The starting design was a nanobody directed at an HTH MarR-type domain-containing protein from unclassified Candidatus Omnitrophota. It pressed the hydrophobic side chains of CDR1 and CDR3 against the target's helices, while CDR2 and the framework met neighbouring loops. All structures and binding effects described here came from calculation, not experiment.

Target sequence: MARIDLIAEEVAMLMPMIARRILLGFFQSVSITQTQIFTIITIAEGAPIRLSELSQKLNISAPTVTGIVDRLEKLAYVRRIPDRADRRAINVDLTPKGRALAQKFKSTIKSKWKELLAQLPEKEQEQYAAILRKIQRNMQ

Starting nanobody: QVQLVESGGGLVQPRGSLRLSCAASGFTFFIINVSWYRQAPGKEREMVSTILKDDGSTNYSDSVKGRFTISRDNAKNTVYLHMNSLKPEDTAVYYCNALAFFSNPWGQGTQVTVSS

A model of the two together, with the target as the first chain:
């Protein structure tokens, strides 16, 4: 077995374990479901986003995404905005409450990474970030 | 990492039934939905059905609505596609796909053949 195969196997096992530890803390601090937070984050990336585009990104039907958005709207995380070019199209955007939750998700991830990296020498912290940047750049 | 393995395909007569299974392993906590797709010879892969993890909501393509049922067994981390009233047009390789936080994996597929 080539050395890169062994390293890839180890990374494939370690990365999800680390991710679970980081994400579990967030879900313990909020009362919304995984589907709800994933939907909010997806909206944040493309807002204002059409319901049809949101349906495609989440790989679910339009009726199902409409139900998810209805609940998020009742919870005051999102709001519907008529499309100015096509009145039959509906855009979805985050409310200030929804943006605060998306920001809380991002800051929680940062805080958990800070805790994990603080256990390493500064040189290793810098090396880890540099490696991740190289990988991300090569992905496009 | 989430891994998916399909099973339950085979040869069946028209109007027959089959149950496909999609067994998930690995970090299944992160799965948001599981979908079945199919690809017939010479055609593009098409969505068949989807089930959401947290509330069990389902949807179906028009071509299978009323004949196919998607379900899940959380204890076994397995999603099923119950196919009834099968037609020769249902002949395809059936794939499961998971949308998860860190991946969007596909299974290797299971062949379903409905004799004409």
């Amino acid at each position: 077995m080539a050395r890169i195969d062994l390293i890839a196997e180890e990374v494939a096992m370690l990365m999800p374990m680390i991710a679970r530890r980081i994400l579990l803390g967030f879900f313990q601090s909020v009362s919304i479901t995984q589907t709800q937070i994933f939907t909010i984050i997806t909206i944040a990336e493309g807002a204002p986003i059409r319901l049809s585009e949101l349906s495609q990104k989440l790989n679910i039907s339009a009726p199902t995404v409409t139900g998810i958005v209805d609940r998020l709207e009742k919870l005051a995380y999102v709001r519907r905005i008529p499309d100015r070019a096509d009145r039959r199209a509906i855009n979805v955007d985050l409310t200030p409450k929804g943006r605060a939750l998306a920001q809380k998700f991002k800051s929680t991830i940062k805080s958990k990474w800070k805790e994990l990296l603080a256990q390493l020498p500064e040189k290793e912290q810098e090396q880890y970030a540099a490696i991740l940047r190289k990988i991300q750049r090569n992905m496009q | 990492q989430v891994q998916l393995v399909e099973s339950g395909g085979g040869l069946v007569q028209p109007r027959g039934s089959l149950r496909l299974s999609c067994a998930a392993s690995g970090f299944t906590f992160f799965i948001i939905n599981v979908s079945w797709y199919r690809q017939a010879p010479g055609k593009e892969r098409e969505m068949v059905s989807t089930i959401l993890k947290d509330d069990g909501s389902t949807n179906y393509s028009d071509s299978v609505k009323g004949r196919f049922t998607i379900s899940r067994d959380n204890a076994k981390n397995t999603v099923y596609l119950h196919m009834n009233s099968l037609k020769p047009e249902d002949t395809a390789v059936y794939y499961c796909n998971a949308l998860a936080f860190f991946s969007n994996p596909w299974g290797q597929g299971t062949q379903v053949t409905v004799s004409s």

Residues are numbered sequentially along each chain, not by an antibody scheme. Each mutant was built on the best design so far, called the baseline, and compared with it.

The first mutant was N59K/F101L. The nanobody's N59, in CDR2, had rested on target S61, and its F101, in CDR3, on target F27 and F38. The pair was a predicted loss, and no reliable binding arrangement emerged. Removing a ring from between aromatic partners may have hurt, although the new lysine could also have been responsible.

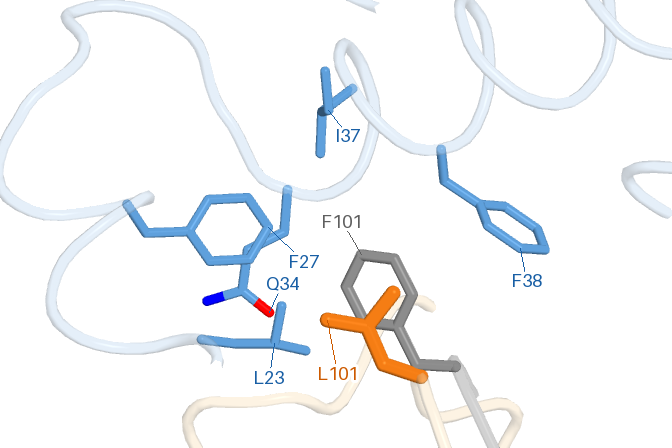
F101L is shown with target L23, F27, Q34, I37 and F38, with the old side chain gray, the new one orange and the target's residues blue. Each close-up shows one of several predicted models, with close polar atoms joined by dashes; the text goes by what most predictions agree on, which may be fewer bonds.

I32P/V34M altered CDR1, where I32 lay against target F38 and V34 had no lasting target contact. It came out behind in the prediction and could not be placed with confidence. Proline restricts the backbone and may have distorted the loop.

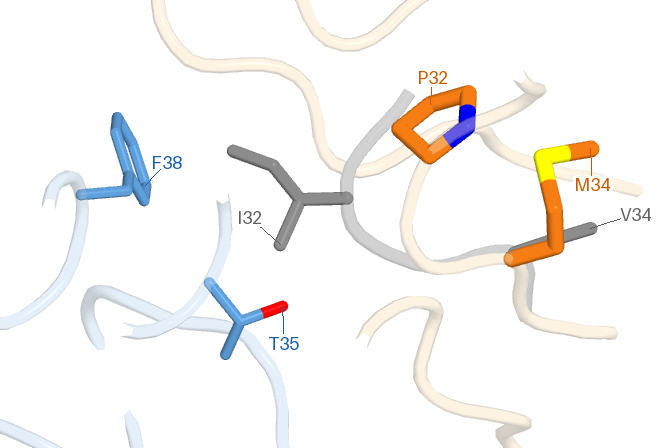
I32P/V34M is laid onto the earlier design's pose beside target T35 and F38.

In F29Q/T50D, the CDR1 phenylalanine had leaned on target Q34 and hydrogen-bonded to it through the backbone, while the CDR2 threonine only grazed target N59 and I60. The result was a large predicted gain, and this mutant became the baseline. Q29 kept the backbone bond and also lay along target R20, hydrogen-bonding to it. D50 formed hydrogen bonds with target S61 and T64, and the nanobody's N33 and M47 settled against target I60. Both new side chains found polar partners, so either could have contributed.

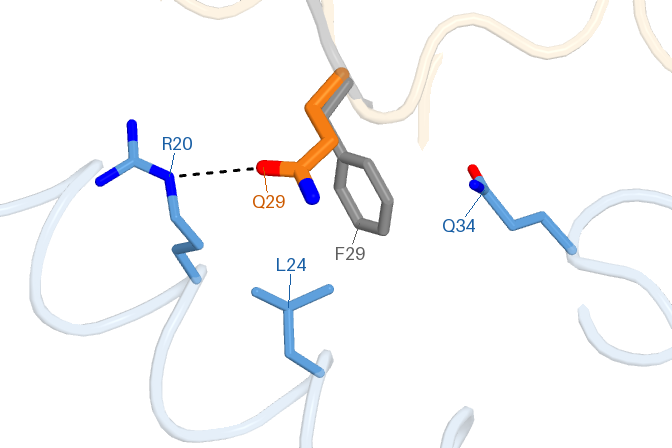
F29Q is shown with target R20, L24 and Q34.

F27L/A100G trimmed the nanobody's F27, which touched target P16 and R20 from CDR1, and A100, which brushed target F38 from CDR3. It was superior by the score, and both mutations were kept. L27 retained the P16 contact, and G100 still only skimmed F38. Elsewhere in CDR3, N97 met target N59 and N104 bonded to the backbone of target L58. Glycine may have let the loop settle differently, but its effect was not isolated.

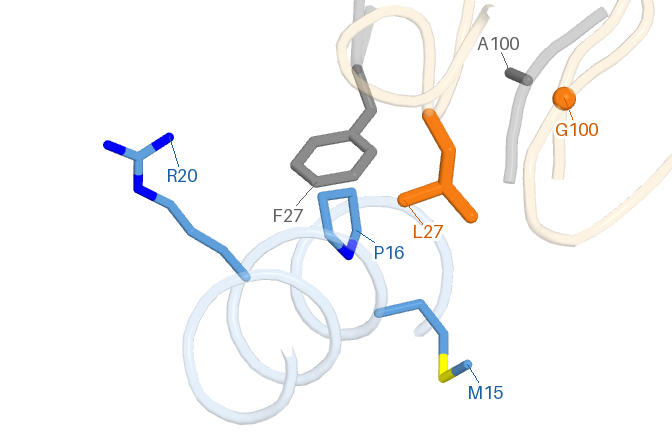
F27L/A100G is shown with target M15, P16 and R20.

N97S/L99M changed CDR3, where N97 lay against target N59 and L99 against target F38, L58 and I60. A large predicted loss followed. S97 hydrogen-bonded to target N59, and M99 kept F38 and L58 but exchanged I60 for N59. The nanobody's S35 and N104 lost their bonds to the target backbone. Flexible methionine perhaps fitted this hydrophobic patch less snugly than branched leucine.

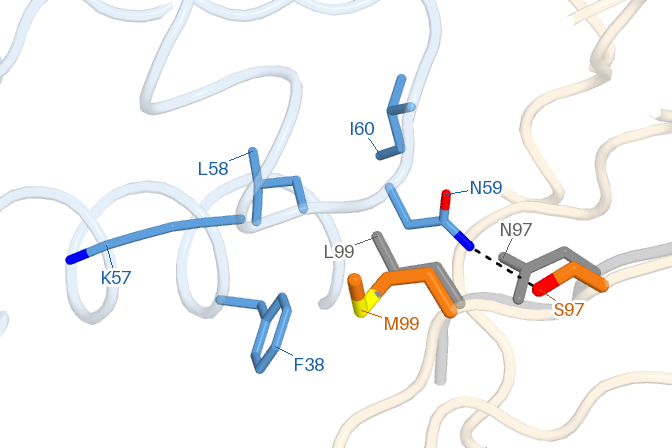
N97S/L99M is shown with target F38, K57, L58, N59 and I60.

Next came N33I/F101W. N33 in CDR1 touched target I60, and F101 sat among target L23, F27, Q34, I37, F38 and F105. This mutant was inferior by the score. I33 still touched I60, and W101 stayed in the pocket and hydrogen-bonded to Q34. However, the nanobody's S35 and D50 lost their bonds to the backbone of target N59 and S61, suggesting a shift that the new bond did not repay.

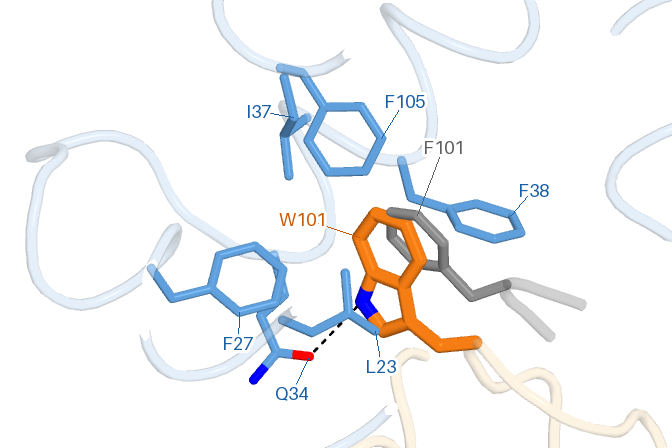
F101W is shown with target L23, F27, Q34, I37, F38 and F105.

L99F/N104L replaced the leucine lying against target F38, L58 and I60 and the asparagine bonded to the L58 backbone. It came out far behind in the prediction, with no dependable model of the complex. The ring may have crowded the patch, and a leucine side chain cannot supply asparagine's hydrogen bond.

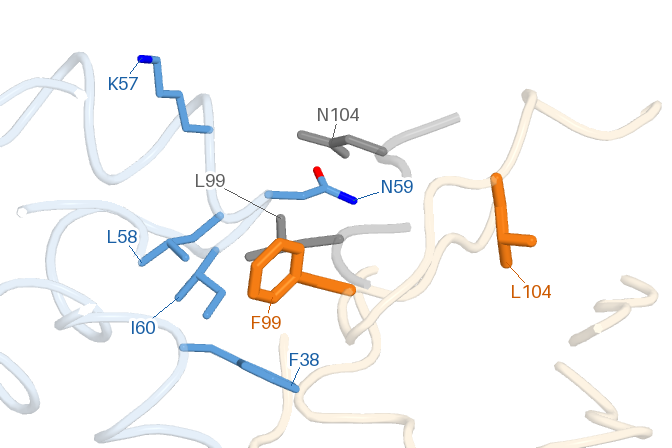
L99F/N104L is shown with target F38, K57, L58, N59 and I60.

F30Y/D55L involved a CDR1 ring resting on target R20 and L23 and a CDR2 aspartate without a steady partner. The predicted loss was large, and the placement became uncertain. A hydroxyl may be unwelcome beside L23, though D55 could have supported its own loop.

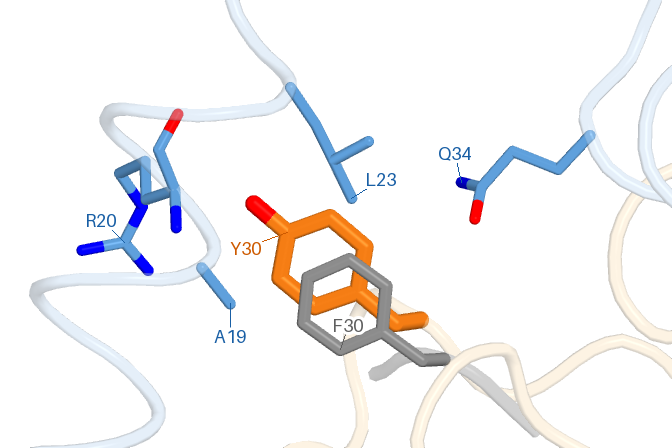
F30Y is shown with target A19, R20, L23 and Q34.

F30L/L52I changed the same ring along with L52 in CDR2, which touched target T64 and I68. It was far inferior by the score and also lacked a trustworthy pose. Both mutations preserved hydrophobicity, so shape probably mattered at one or both sites.

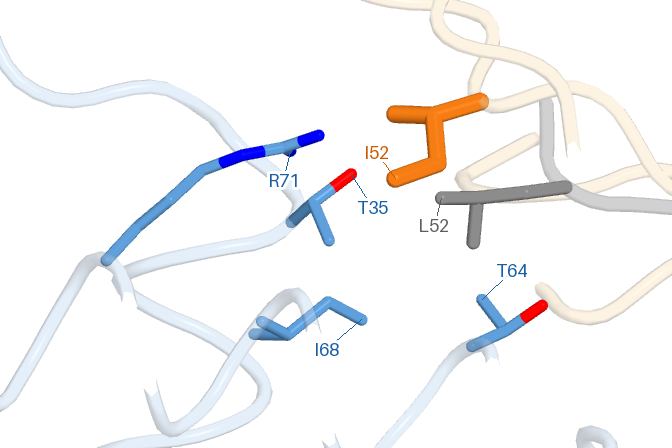
L52I is shown with target T35, T64, I68 and R71.

In D50Y/S103G, the aspartate had been hydrogen-bonded to target S61 and T64, while the CDR3 serine had no persistent contact. The mutant came out ahead in the prediction and became the baseline. Y50 preserved those bonds and lay against target I60, S61 and T64, while G103 remained unengaged. The nanobody's F30 reached target F27 and its N33 bonded to the L58 backbone, although Q29 lost its backbone bond and S35 its bond to target N59. Tyrosine plausibly added contact surface without sacrificing polar pairing, but the glycine may also have helped.

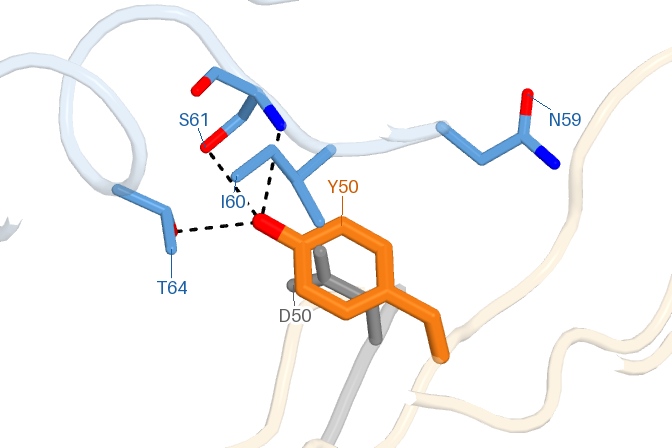
D50Y is shown with target N59, I60, S61 and T64.

F101Y/F102Y added hydroxyls to neighbouring CDR3 rings, the first in the pocket around target F27 and F38, the second on target A19 and L23. This brought a large predicted loss and no convincing complex. Burying hydroxyls without partners is costly, which may explain the result.

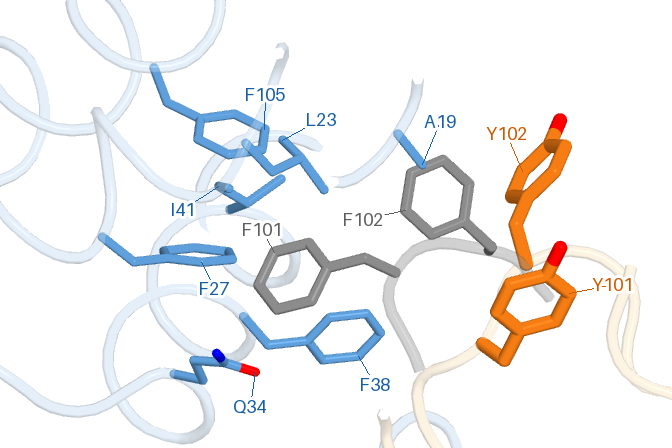
F101Y/F102Y is laid onto the earlier design's pose with target A19, L23, F27, Q34, F38, I41 and F105.

N33G/L99M replaced the asparagine bonded to the backbone of target L58 and the leucine touching target F38 and L58. It fell far behind in the prediction, and its pose was unresolved. Glycine could not make the side-chain bond, and methionine again appeared in a poorer mutant, though never alone.

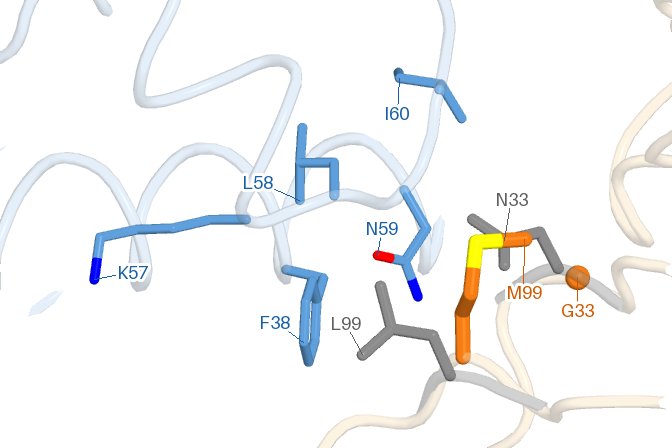
N33G/L99M is laid onto the earlier design's pose with target F38, K57, L58, N59 and I60.

L27N/D54S changed the leucine on target P16 and the CDR2 aspartate that gripped target T33 and T35, including the T35 backbone. It was inferior by the score. N27 kept P16 and added a hydrogen bond to target R20, but S54 retained only a bond to T35. The short serine evidently could not reproduce the carboxylate's network, a likely source of the loss.

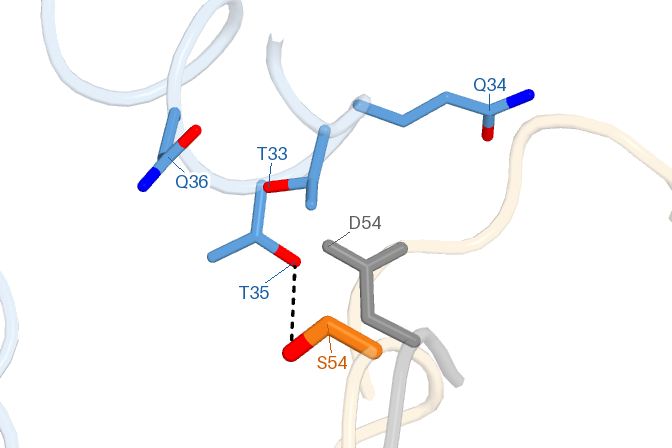
D54S is shown with target T33, Q34, T35 and Q36.

I32Y/F102Y put tyrosines in place of I32, which nestled against target Q34, T35 and F38, and F102, which covered target A19 and L23. The outcome was a large predicted loss without a reliable pose. Excess bulk at 32 or a buried hydroxyl at 102 could account for it.

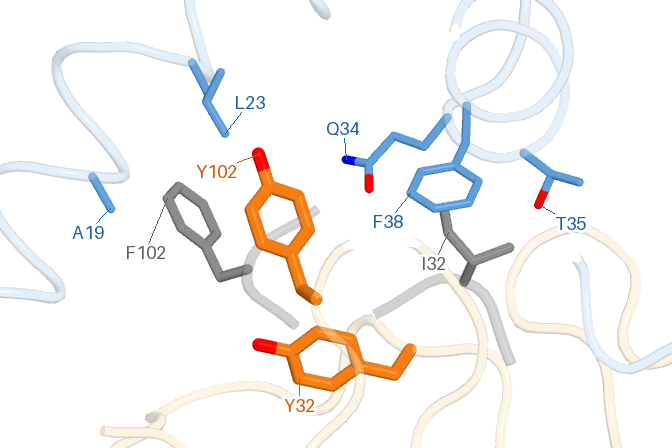
I32Y/F102Y is laid onto the earlier design's pose with target A19, L23, Q34, T35 and F38.

L27F/Q29F restored the original phenylalanines where L27 touched target P16 and Q29 bonded to target R20. It came out far behind in the prediction and could not be confidently positioned. Phenylalanine cannot replace glutamine's side-chain bond, consistent with a preference for a polar residue beside R20, although the reversions were not separated.

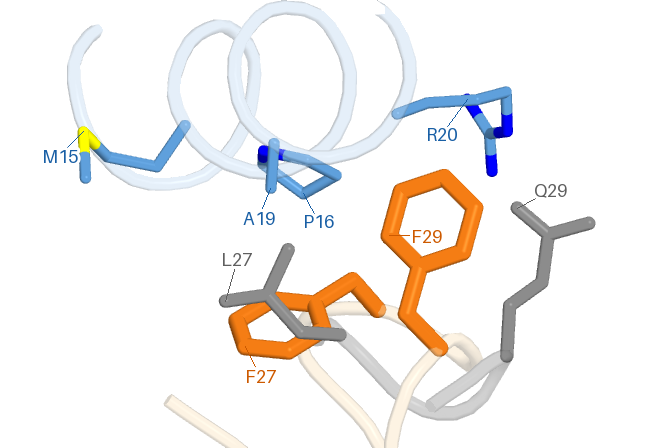
L27F/Q29F is laid onto the earlier design's pose with target M15, P16, A19 and R20.

F101L/F102L shrank the ring in the pocket around target F27 and F38 and the one over target A19 and L23. It was far inferior by the score. L101 kept most of its neighbours but no longer reached target F105, and L102 lost target A19. The leucines probably left these hydrophobic surfaces incompletely covered.

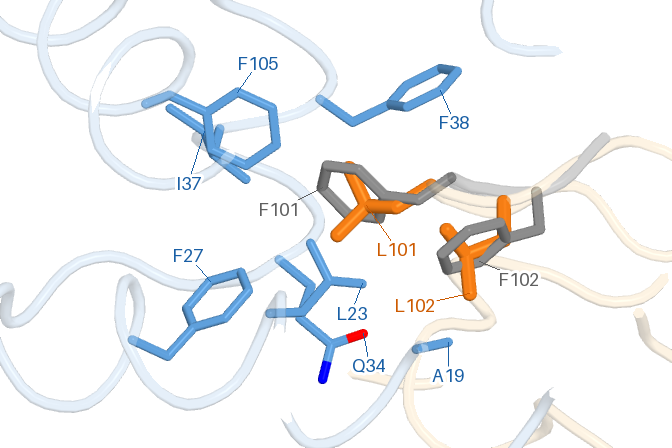
F101L/F102L is shown with target A19, L23, F27, Q34, I37, F38 and F105.

The best design overall was the baseline established by D50Y/S103G, which differed from the start by F27L/F29Q/T50Y/A100G/S103G. It came out far ahead of the start in the prediction, with a confidently modelled interface.

Final nanobody: QVQLVESGGGLVQPRGSLRLSCAASGLTQFIINVSWYRQAPGKEREMVSYILKDDGSTNYSDSVKGRFTISRDNAKNTVYLHMNSLKPEDTAVYYCNALGFFGNPWGQGTQVTVSS

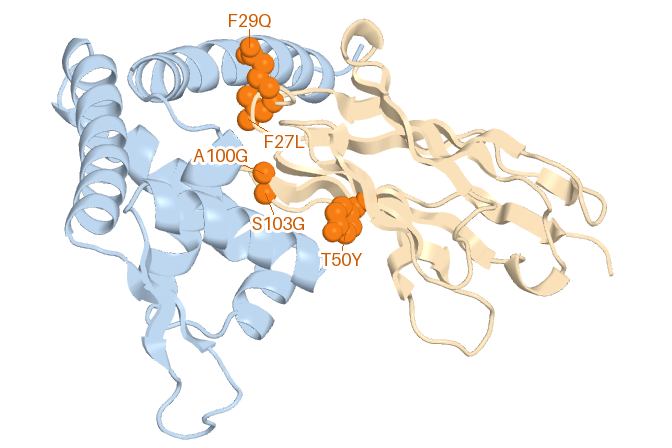
The final complex is shown with the target pale blue, the binder pale orange and the side chains that differ from the start as orange spheres.

The predictions favored a closely fitted hydrophobic core. Phenylalanines at nanobody positions 30, 101 and 102 covered the target surface formed by A19, L23, F27, I37, F38 and F105, while the branched I32 and L99 flanked target F38. Around that core, they favored polar side chains able to reach specific partners: Q29 for target R20, N33 for the target L58 backbone, D54 for target T33 and T35, and Y50 for target S61 and T64. Leucine sufficed against target P16, and glycine was accommodated at nanobody positions 100 and 103.

The predictions disfavored mutants that shrank, enlarged or hydroxylated the core rings, replaced I32 or L99, or removed those polar groups, even when a new hydrogen bond appeared elsewhere. Because mutations always came in pairs, each single-position preference remained an inference.